Nanobody design against the bacterial transcriptional regulatory protein YycF

The site on YycF posed a problem of mixed chemistry. Greasy side chains lay among acidic and amide groups on a helix, with a short loop and the start of another helix alongside. A binder had to cover the nonpolar surface without leaving nearby polar groups buried and unpaired. All structures here were predicted, and every effect on binding was computed from them rather than measured.

Target sequence: MAHILLIEDDPAVRDTFEIILNADGHNVTTAVDGRQGLALLRSTDVDLVLTDIIMPNCDGVEVIRELRKHADAPPVIAISGGARTSAANYLEVAKLLGAQQILSKPIGAMELLRSVADVLAAQPVK

Starting nanobody: QVQLVESGGGLVQAGGSLRLSCTASGRLTGTYIVAWFRQAPGKERDRVSAIFWITGTTWYHDSVKGRFTISRDNAKNTVYLQMNSLKPEDTAVYYCAAYEIDLSVARILYRYWGQGTQVTVSS

The predicted pose of the binder on its target:
Amino acid sequence: MAHILLIEDDPAVRDTFEIILNADGHNVTTAVDGRQGLALLRSTDVDLVLTDIIMPNCDGVEVIRELRKHADAPPVIAISGGARTSAANYLEVAKLLGAQQILSKPIGAMELLRSVADVLAAQPVK
Amino acid sequence: QVQLVESGGGLVQAGGSLRLSCTASGRLTGTYIVAWFRQAPGKERDRVSAIFWITGTTWYHDSVKGRFTISRDNAKNTVYLQMNSLKPEDTAVYYCAAYEIDLSVARILYRYWGQGTQVTVSS
Repeated sequence: MAHILLIEDDPAVRDTFEIILNADGHNVTTAVDGRQGLALLRSTDVDLVLTDIIMPNCDGVEVIRELRKHADAPPVIAISGGARTSAANYLEVAKLLGAQQILSKPIGAMELLRSVADVLAAQPVK
Repeated sequence: QVQLVESGGGLVQAGGSLRLSCTASGRLTGTYIVAWFRQAPGKERDRVSAIFWITGTTWYHDSVKGRFTISRDNAKNTVYLQMNSLKPEDTAVYYCAAYEIDLSVARILYRYWGQGTQVTVSS
């Protein structure tokens, strides 16, 4: 069981991912954009950040860049909305900035859950 | 279309137990998530527990962990919430919800709610 920060600006996608992640045994904190997500990270301990790359106000690349300033930052899974040209550029930058995994929409429920499990399993045992 | 009927609510003293049932009129398959919610007067409806049919994985809000257990009976098309060590703050209307999920694109297709069942925990 983990505590996940979900950063997603689409309320339908956010609600769907939250209930699916809850049903797999995870606690979820939600944010509507990267700015809110970064603010929550300053006051909340999370095990993993799941962020959409393309968002208003503070995109997912900015989130990853800010997290990389801290050695103890949680791992990040980056999500693309599937916009061909701009999404591909953002995913490439997210990889270079150190996102642990990249997921392209549309994402299957089992694909999402497996990616989360894989990233969490790759973390050092405490 | 799925209709949900909760039962098992009632009045109980603190420290007591109740078992809630949620029976579905339509078949619940591996594409469903079933959740219990509760709503105390003047408060928003809060998620209490959930079970993912395809994985069998369960989730509990921190306020009920160790006290509440969600389970299912596939043959009866029913989900249970066993509530132990009840506290006055557990007093609420408890709702069963079913989410039909499109597993291929992680999307809620339909969301169904029951009518609710009252749970009252006296001190």

Residues are numbered sequentially along each chain, with no antibody numbering scheme. Every substitution was made in the nanobody, on the best design so far, called the current lead. The starting design could not be placed on the target with confidence.

1. A106R replaced a small CDR3 alanine, which had no contacts that could be assigned, with a long, charged side chain. The variant was less likely to bind, by the model. Its position on the target remained uncertain, so no contact explained the decline.

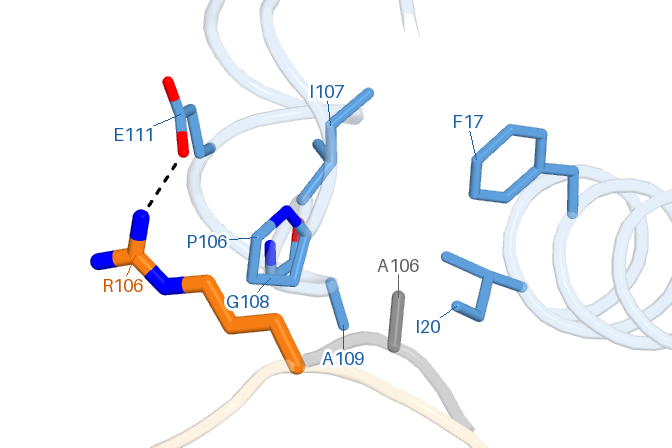
A106R with target Phe17, Ile20 and Pro106 to Ala109; in close-ups the old side chain is gray, the new one orange and the target blue. The close-ups each come from a single predicted structure, whose polar contacts are dashed; the text counts only contacts that most of the models share.

2. F52I/I101A removed an aromatic ring from CDR2 and shortened a CDR3 side chain, neither with a known partner yet. The pair was predicted to be harmful. No reliable complex emerged, and the effects of the two substitutions could not be separated.

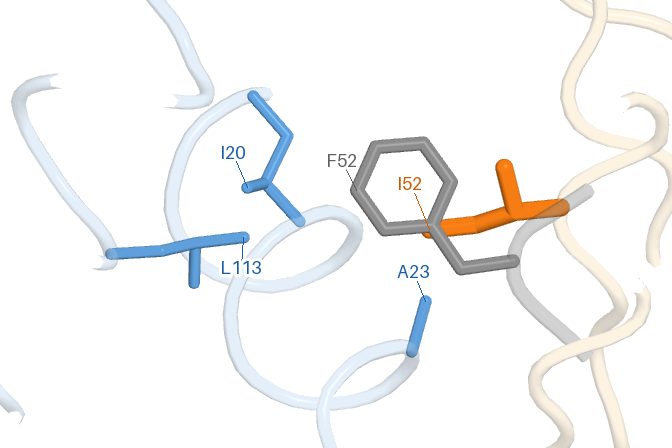
F52I with target Ile20, Ala23 and Leu113.

3. Y99R exchanged a CDR3 tyrosine, also without assignable contacts, for arginine. The prediction was that this was damaging. The binding mode stayed unresolved and offered no explanation, and the starting design remained the current lead.

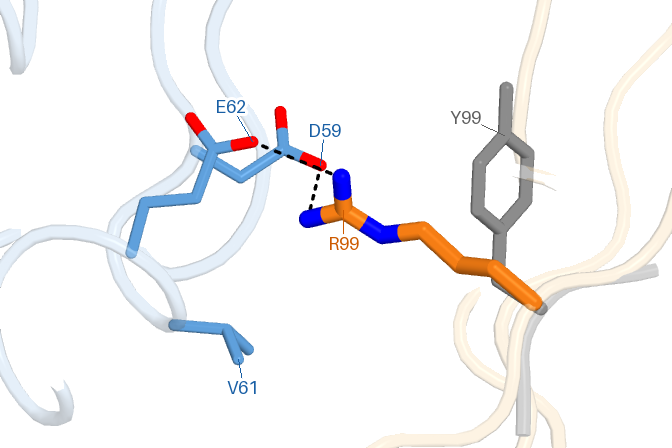
Y99R with target Asp59, Val61 and Glu62, the old binder laid onto the new pose.

4. T55R put arginine in place of a CDR2 threonine that had no established partner. The substitution was predicted to be advantageous, and the variant became the current lead. The nanobody now took a defined position, with its Arg55 forming a salt bridge to the target's Asp24 and resting against Met110 and Leu113. Arginine probably suited this spot because its charged tip could pair with the acid while its long carbon stem covered the nonpolar neighbors.

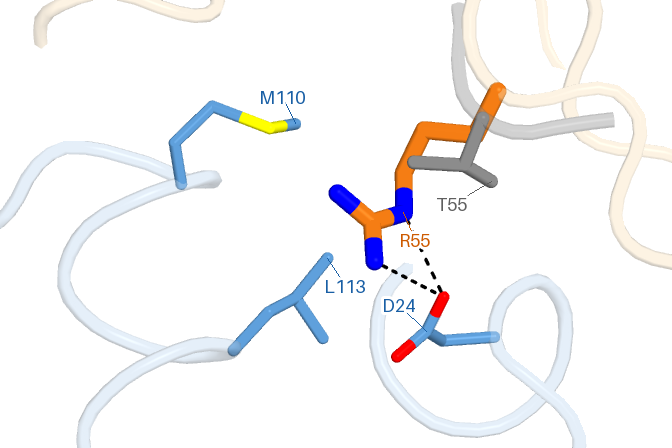
T55R with target Asp24, Met110 and Leu113.

5. L103I moved the branch point of a CDR3 leucine that lay against the target's Ala109 and shared a backbone hydrogen bond with it. By the model, this variant was less likely to bind. It no longer docked convincingly. Isoleucine is just as greasy, so the likely trouble was shape: branching next to the backbone may have disturbed the close approach to Ala109.

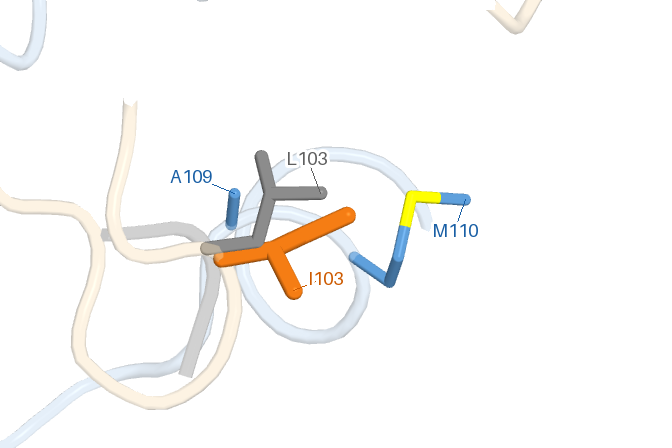
L103I with target Ala109 and Met110.

6. W53L reduced a CDR2 tryptophan that made no consistent contact with the target. This was predicted to be helpful, and it joined T55R in the current lead. Leu53 made no lasting contact either, but the binder's Ala50 now met the target's Ala23, and its Thr57 hydrogen-bonded to Asp24. The benefit was probably indirect, with the smaller side chain letting CDR2 settle against the end of the helix.

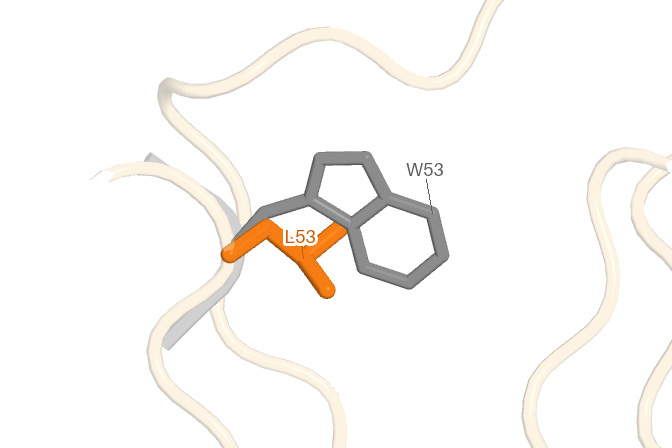
W53L, with no target residue close enough to be drawn.

7. I101M/A106S altered two CDR3 residues. Ile101 only grazed the target's Ile20, whereas Ala106 sat against Phe17 and Ala109 and made a backbone hydrogen bond to Ile107. The combination was predicted to be severely damaging. The model could no longer place the nanobody reliably. A serine hydroxyl may have fitted poorly in the nonpolar niche that alanine had filled, although the methionine could also have been responsible.

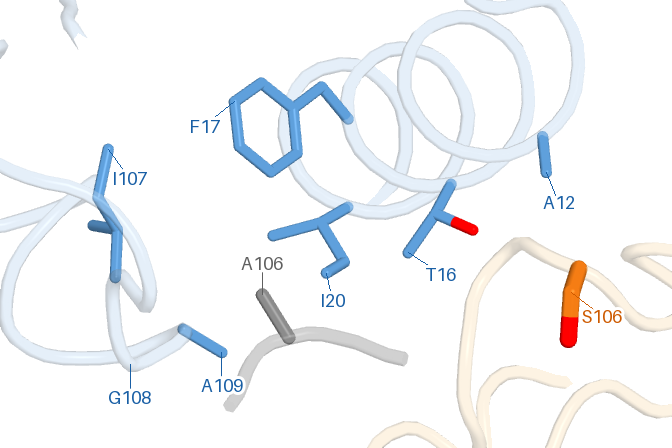
A106S with target residues including Phe17, Ile107 and Ala109, the variant laid onto the earlier design's pose.

8. W59I/A106P changed that same alanine along with Trp59 of CDR2, which covered the target's Asn22, Gly25 and His26 and hydrogen-bonded to Asn27. The variant was far less likely to bind, by the model. It had no dependable binding mode. Isoleucine lacks tryptophan's broad face and ring NH, while proline restricts the backbone and cannot donate a hydrogen bond. Either could plausibly have undone the interface.

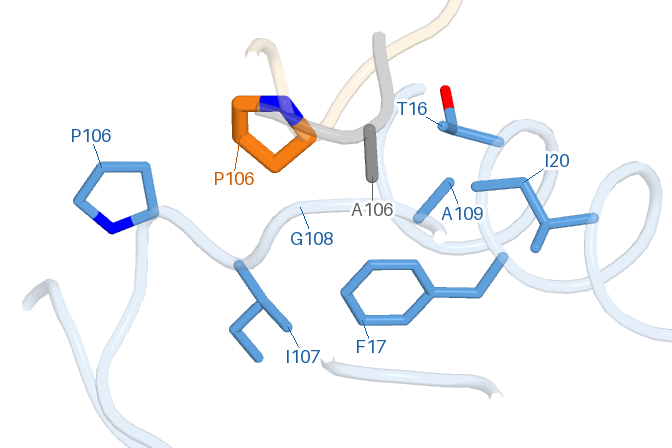
A106P with target Thr16, Phe17, Ile20 and Pro106 to Ala109.

9. Y99R/S104G replaced the CDR3 tyrosine that now rested on the target's Ile19, together with a serine that brushed Ile107 and Gly108. Together they were predicted to be very harmful, and the complex became uncertain again. Y99R alone had also fared worse in variant 3, which suggested that arginine was a poor stand-in for the ring. Glycine may have added to the loss by loosening the loop.

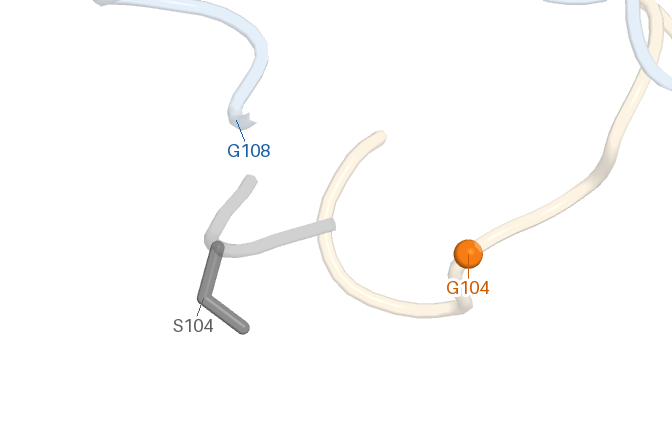
S104G with target Gly108, the variant laid onto the earlier design's pose.

10. I54G/T58Y removed a CDR2 side chain with no persistent target contact and enlarged a threonine that lightly touched the target's Ala23 and Gly25. The model made this variant more likely to bind, and both substitutions entered the current lead. Gly54 stayed clear of the target, while Tyr58 formed a backbone-to-backbone hydrogen bond with Ala23. Since that bond did not involve the ring, a better-seated CDR2 was the likely cause, and neither substitution could be credited alone.

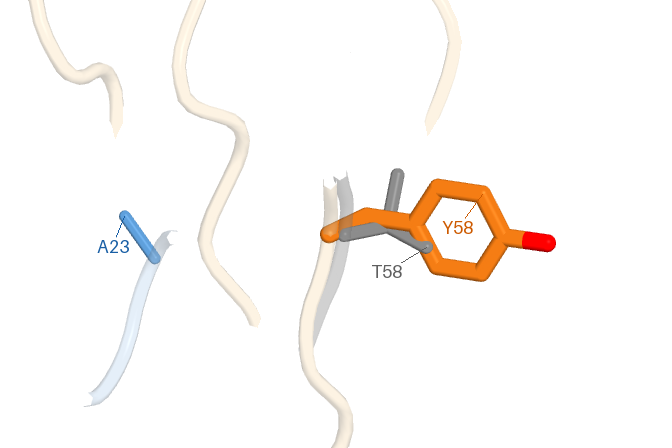
T58Y with target Ala23.

11. S104W placed a large indole where the CDR3 serine had skimmed the target's Ile107 and Gly108. It was predicted to be damaging. Trp104 touched the same residues just as lightly, although the binder's Ala106 gained contact with Gly108. The tryptophan apparently found no pocket to repay its bulk.

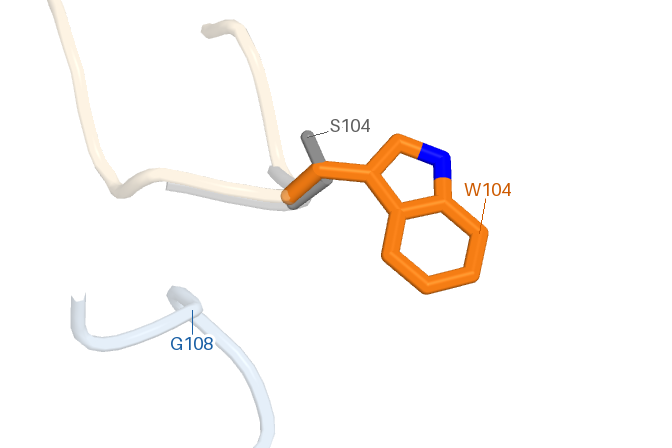
S104W with target Gly108.

12. R107L took the charge from a CDR3 arginine that had only marginal contact with the target's Thr16. The variant was much less likely to bind, by the model. Leu107 had no stable partner, and hydrogen bonds were lost elsewhere, from the binder's Arg47 to the target's Asn22 and from its Ala106 backbone to the target's Ile107. The arginine may therefore have supported the loop's shape or the overall orientation, despite touching so little itself.

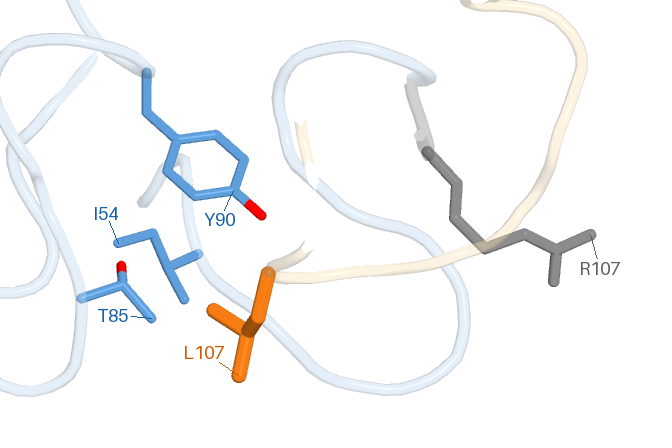
R107L with target Ile54, Thr85 and Tyr90, the old binder laid onto the new pose.

13. S104W/V105N combined the tryptophan of variant 11 with an amide in place of Val105, which packed against the target's Pro106. The predicted effect was strongly harmful. Trp104 behaved as before, but Asn105 only skirted the target's Pro106, Ile107 and Gly108, and the binder's Leu103 lost its packing on Ala109. The decline was larger than with S104W alone, which pointed to the polar asparagine as a poor partner for the proline ring.

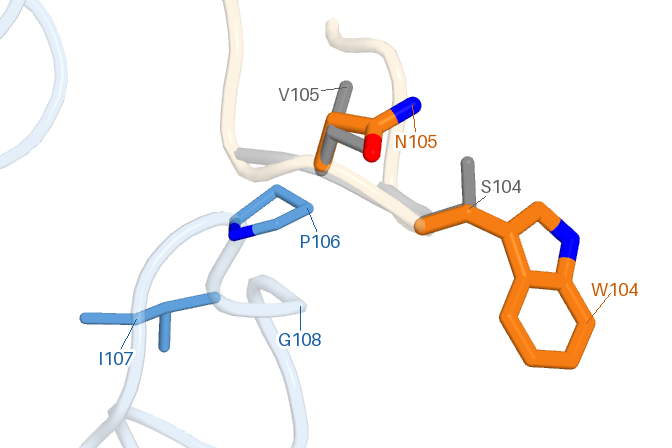
S104W/V105N with target Pro106, Ile107 and Gly108.

14. Y99F removed just the hydroxyl from the tyrosine lying on the target's Ile19. This was predicted to be harmful. Phe99 kept that contact, the binder's Ile101 closed onto Ile20, and its Arg111 gained a salt bridge with Asp15, but the backbone bond between Tyr58 and the target's Ala23 disappeared. The nanobody may have shifted toward CDR3 contacts at the expense of CDR2, though the contacts did not reveal the hydroxyl's role.

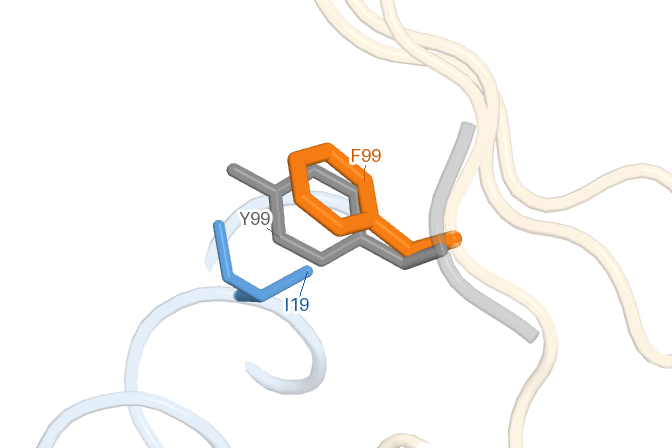
Y99F with target Ile19.

15. L103P put a rigid ring at the position that held the target's Ala109 through both packing and a backbone hydrogen bond. The model rated the variant less likely to bind. Pro103 was left with a glancing contact and no hydrogen bond, and new packing of the binder's Ile101 on Ile20 did not compensate. Like isoleucine, proline probably could not reproduce leucine's backbone geometry and fit, and it also lacks a backbone NH.

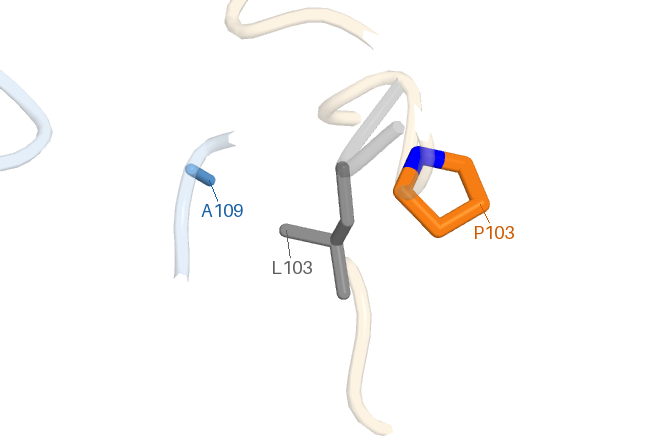
L103P with target Ala109.

16. Y99F/V105N changed the binder residues that rested on the target's Ile19 and Pro106, respectively. The pair was predicted to be highly damaging. The gains and losses seen with Y99F recurred, while Asn105 again made only faint contact and Leu103 again stopped packing on the target's Ala109. V105N had now deepened the decline in two backgrounds, which suggested that valine helped seat this stretch of CDR3.

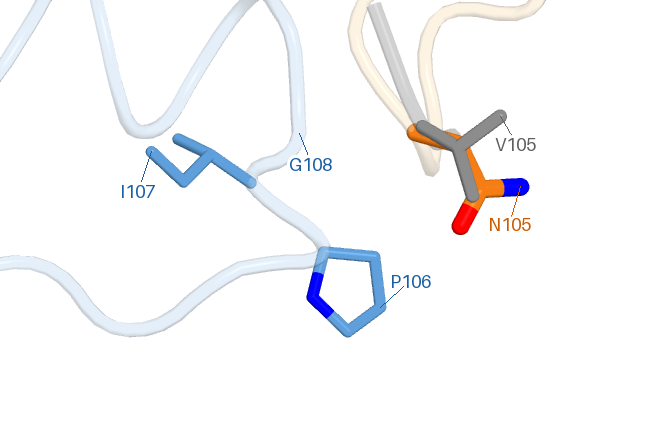
V105N with target Pro106, Ile107 and Gly108.

17. V105Y offered the target's Pro106 an aromatic ring in place of the compact valine it had touched. By the model, the result was far less likely to bind. Tyr105 still lay against the proline, so the contacts did not account for the drop. Taken with the asparagine variants, it suggested that this position needed a side chain both small and nonpolar.

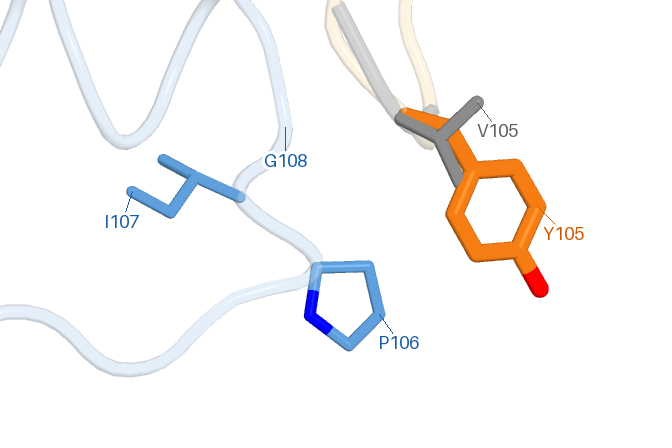
V105Y with target Pro106, Ile107 and Gly108.

18. F52V shortened the CDR2 phenylalanine that covered the target's Ala23. The substitution was predicted to be very harmful. The nanobody lost its defined placement, probably because valine could not fill the space over so small a target residue. Isoleucine at this position had also been part of a poorer design in variant 2.

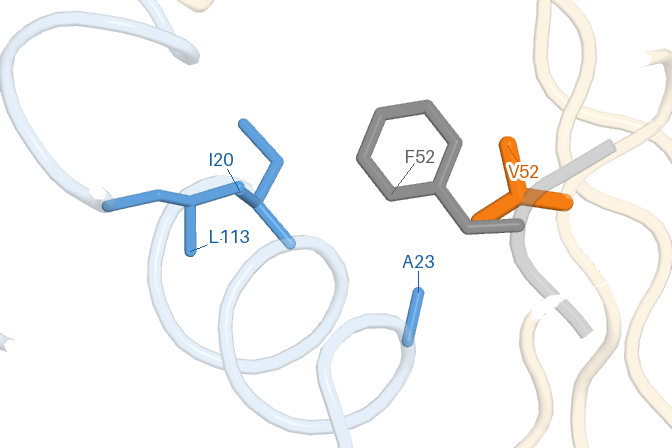
F52V with target Ile20, Ala23 and Leu113.

The best design overall was variant 10, carrying W53L/I54G/T55R/T58Y, all in CDR2. It was far more likely to bind than the starting design, by the model, although confidence in its predicted interface was only moderate.

Final nanobody: QVQLVESGGGLVQAGGSLRLSCTASGRLTGTYIVAWFRQAPGKERDRVSAIFLGRGTYWYHDSVKGRFTISRDNAKNTVYLQMNSLKPEDTAVYYCAAYEIDLSVARILYRYWGQGTQVTVSS

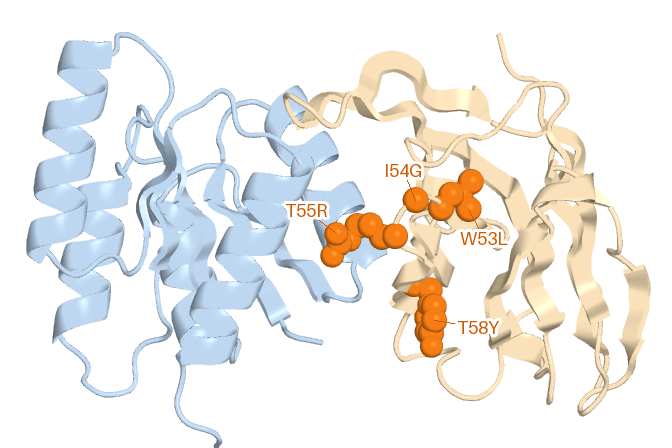
The whole final complex, with the target pale blue, the binder pale orange and side chains that differ from the start as orange spheres.

Along the helix, the predictions favored nonpolar cover for the target's Ile19, Ile20 and Ala23, supplied between them by the binder's Ile33, Ala50, Phe52 and Tyr99, with polar partners around it. Arg55 paired with the target's Asp24 while covering Met110 and Leu113, Thr57 and the Tyr58 backbone held the helix end, and Trp59 reached Asn27. Framework Arg47 paired with Glu18, though it was never varied. Behind these contacts, the preferred CDR2 had the smaller Leu53 and Gly54.

At the target's Pro106 to Ala109, the predictions favored closely fitting aliphatic residues and backbone hydrogen bonds, from the binder's Leu103, Val105 and Ala106, with Arg107 retained beside them. They argued against shrinking Phe52, removing the ring or hydroxyl of Tyr99, putting isoleucine or proline at 103, adding bulk at 104, and making 105 large or polar. The binder's Trp59 and Ala106 also appeared worth keeping, although in the docked designs they were changed only alongside other residues.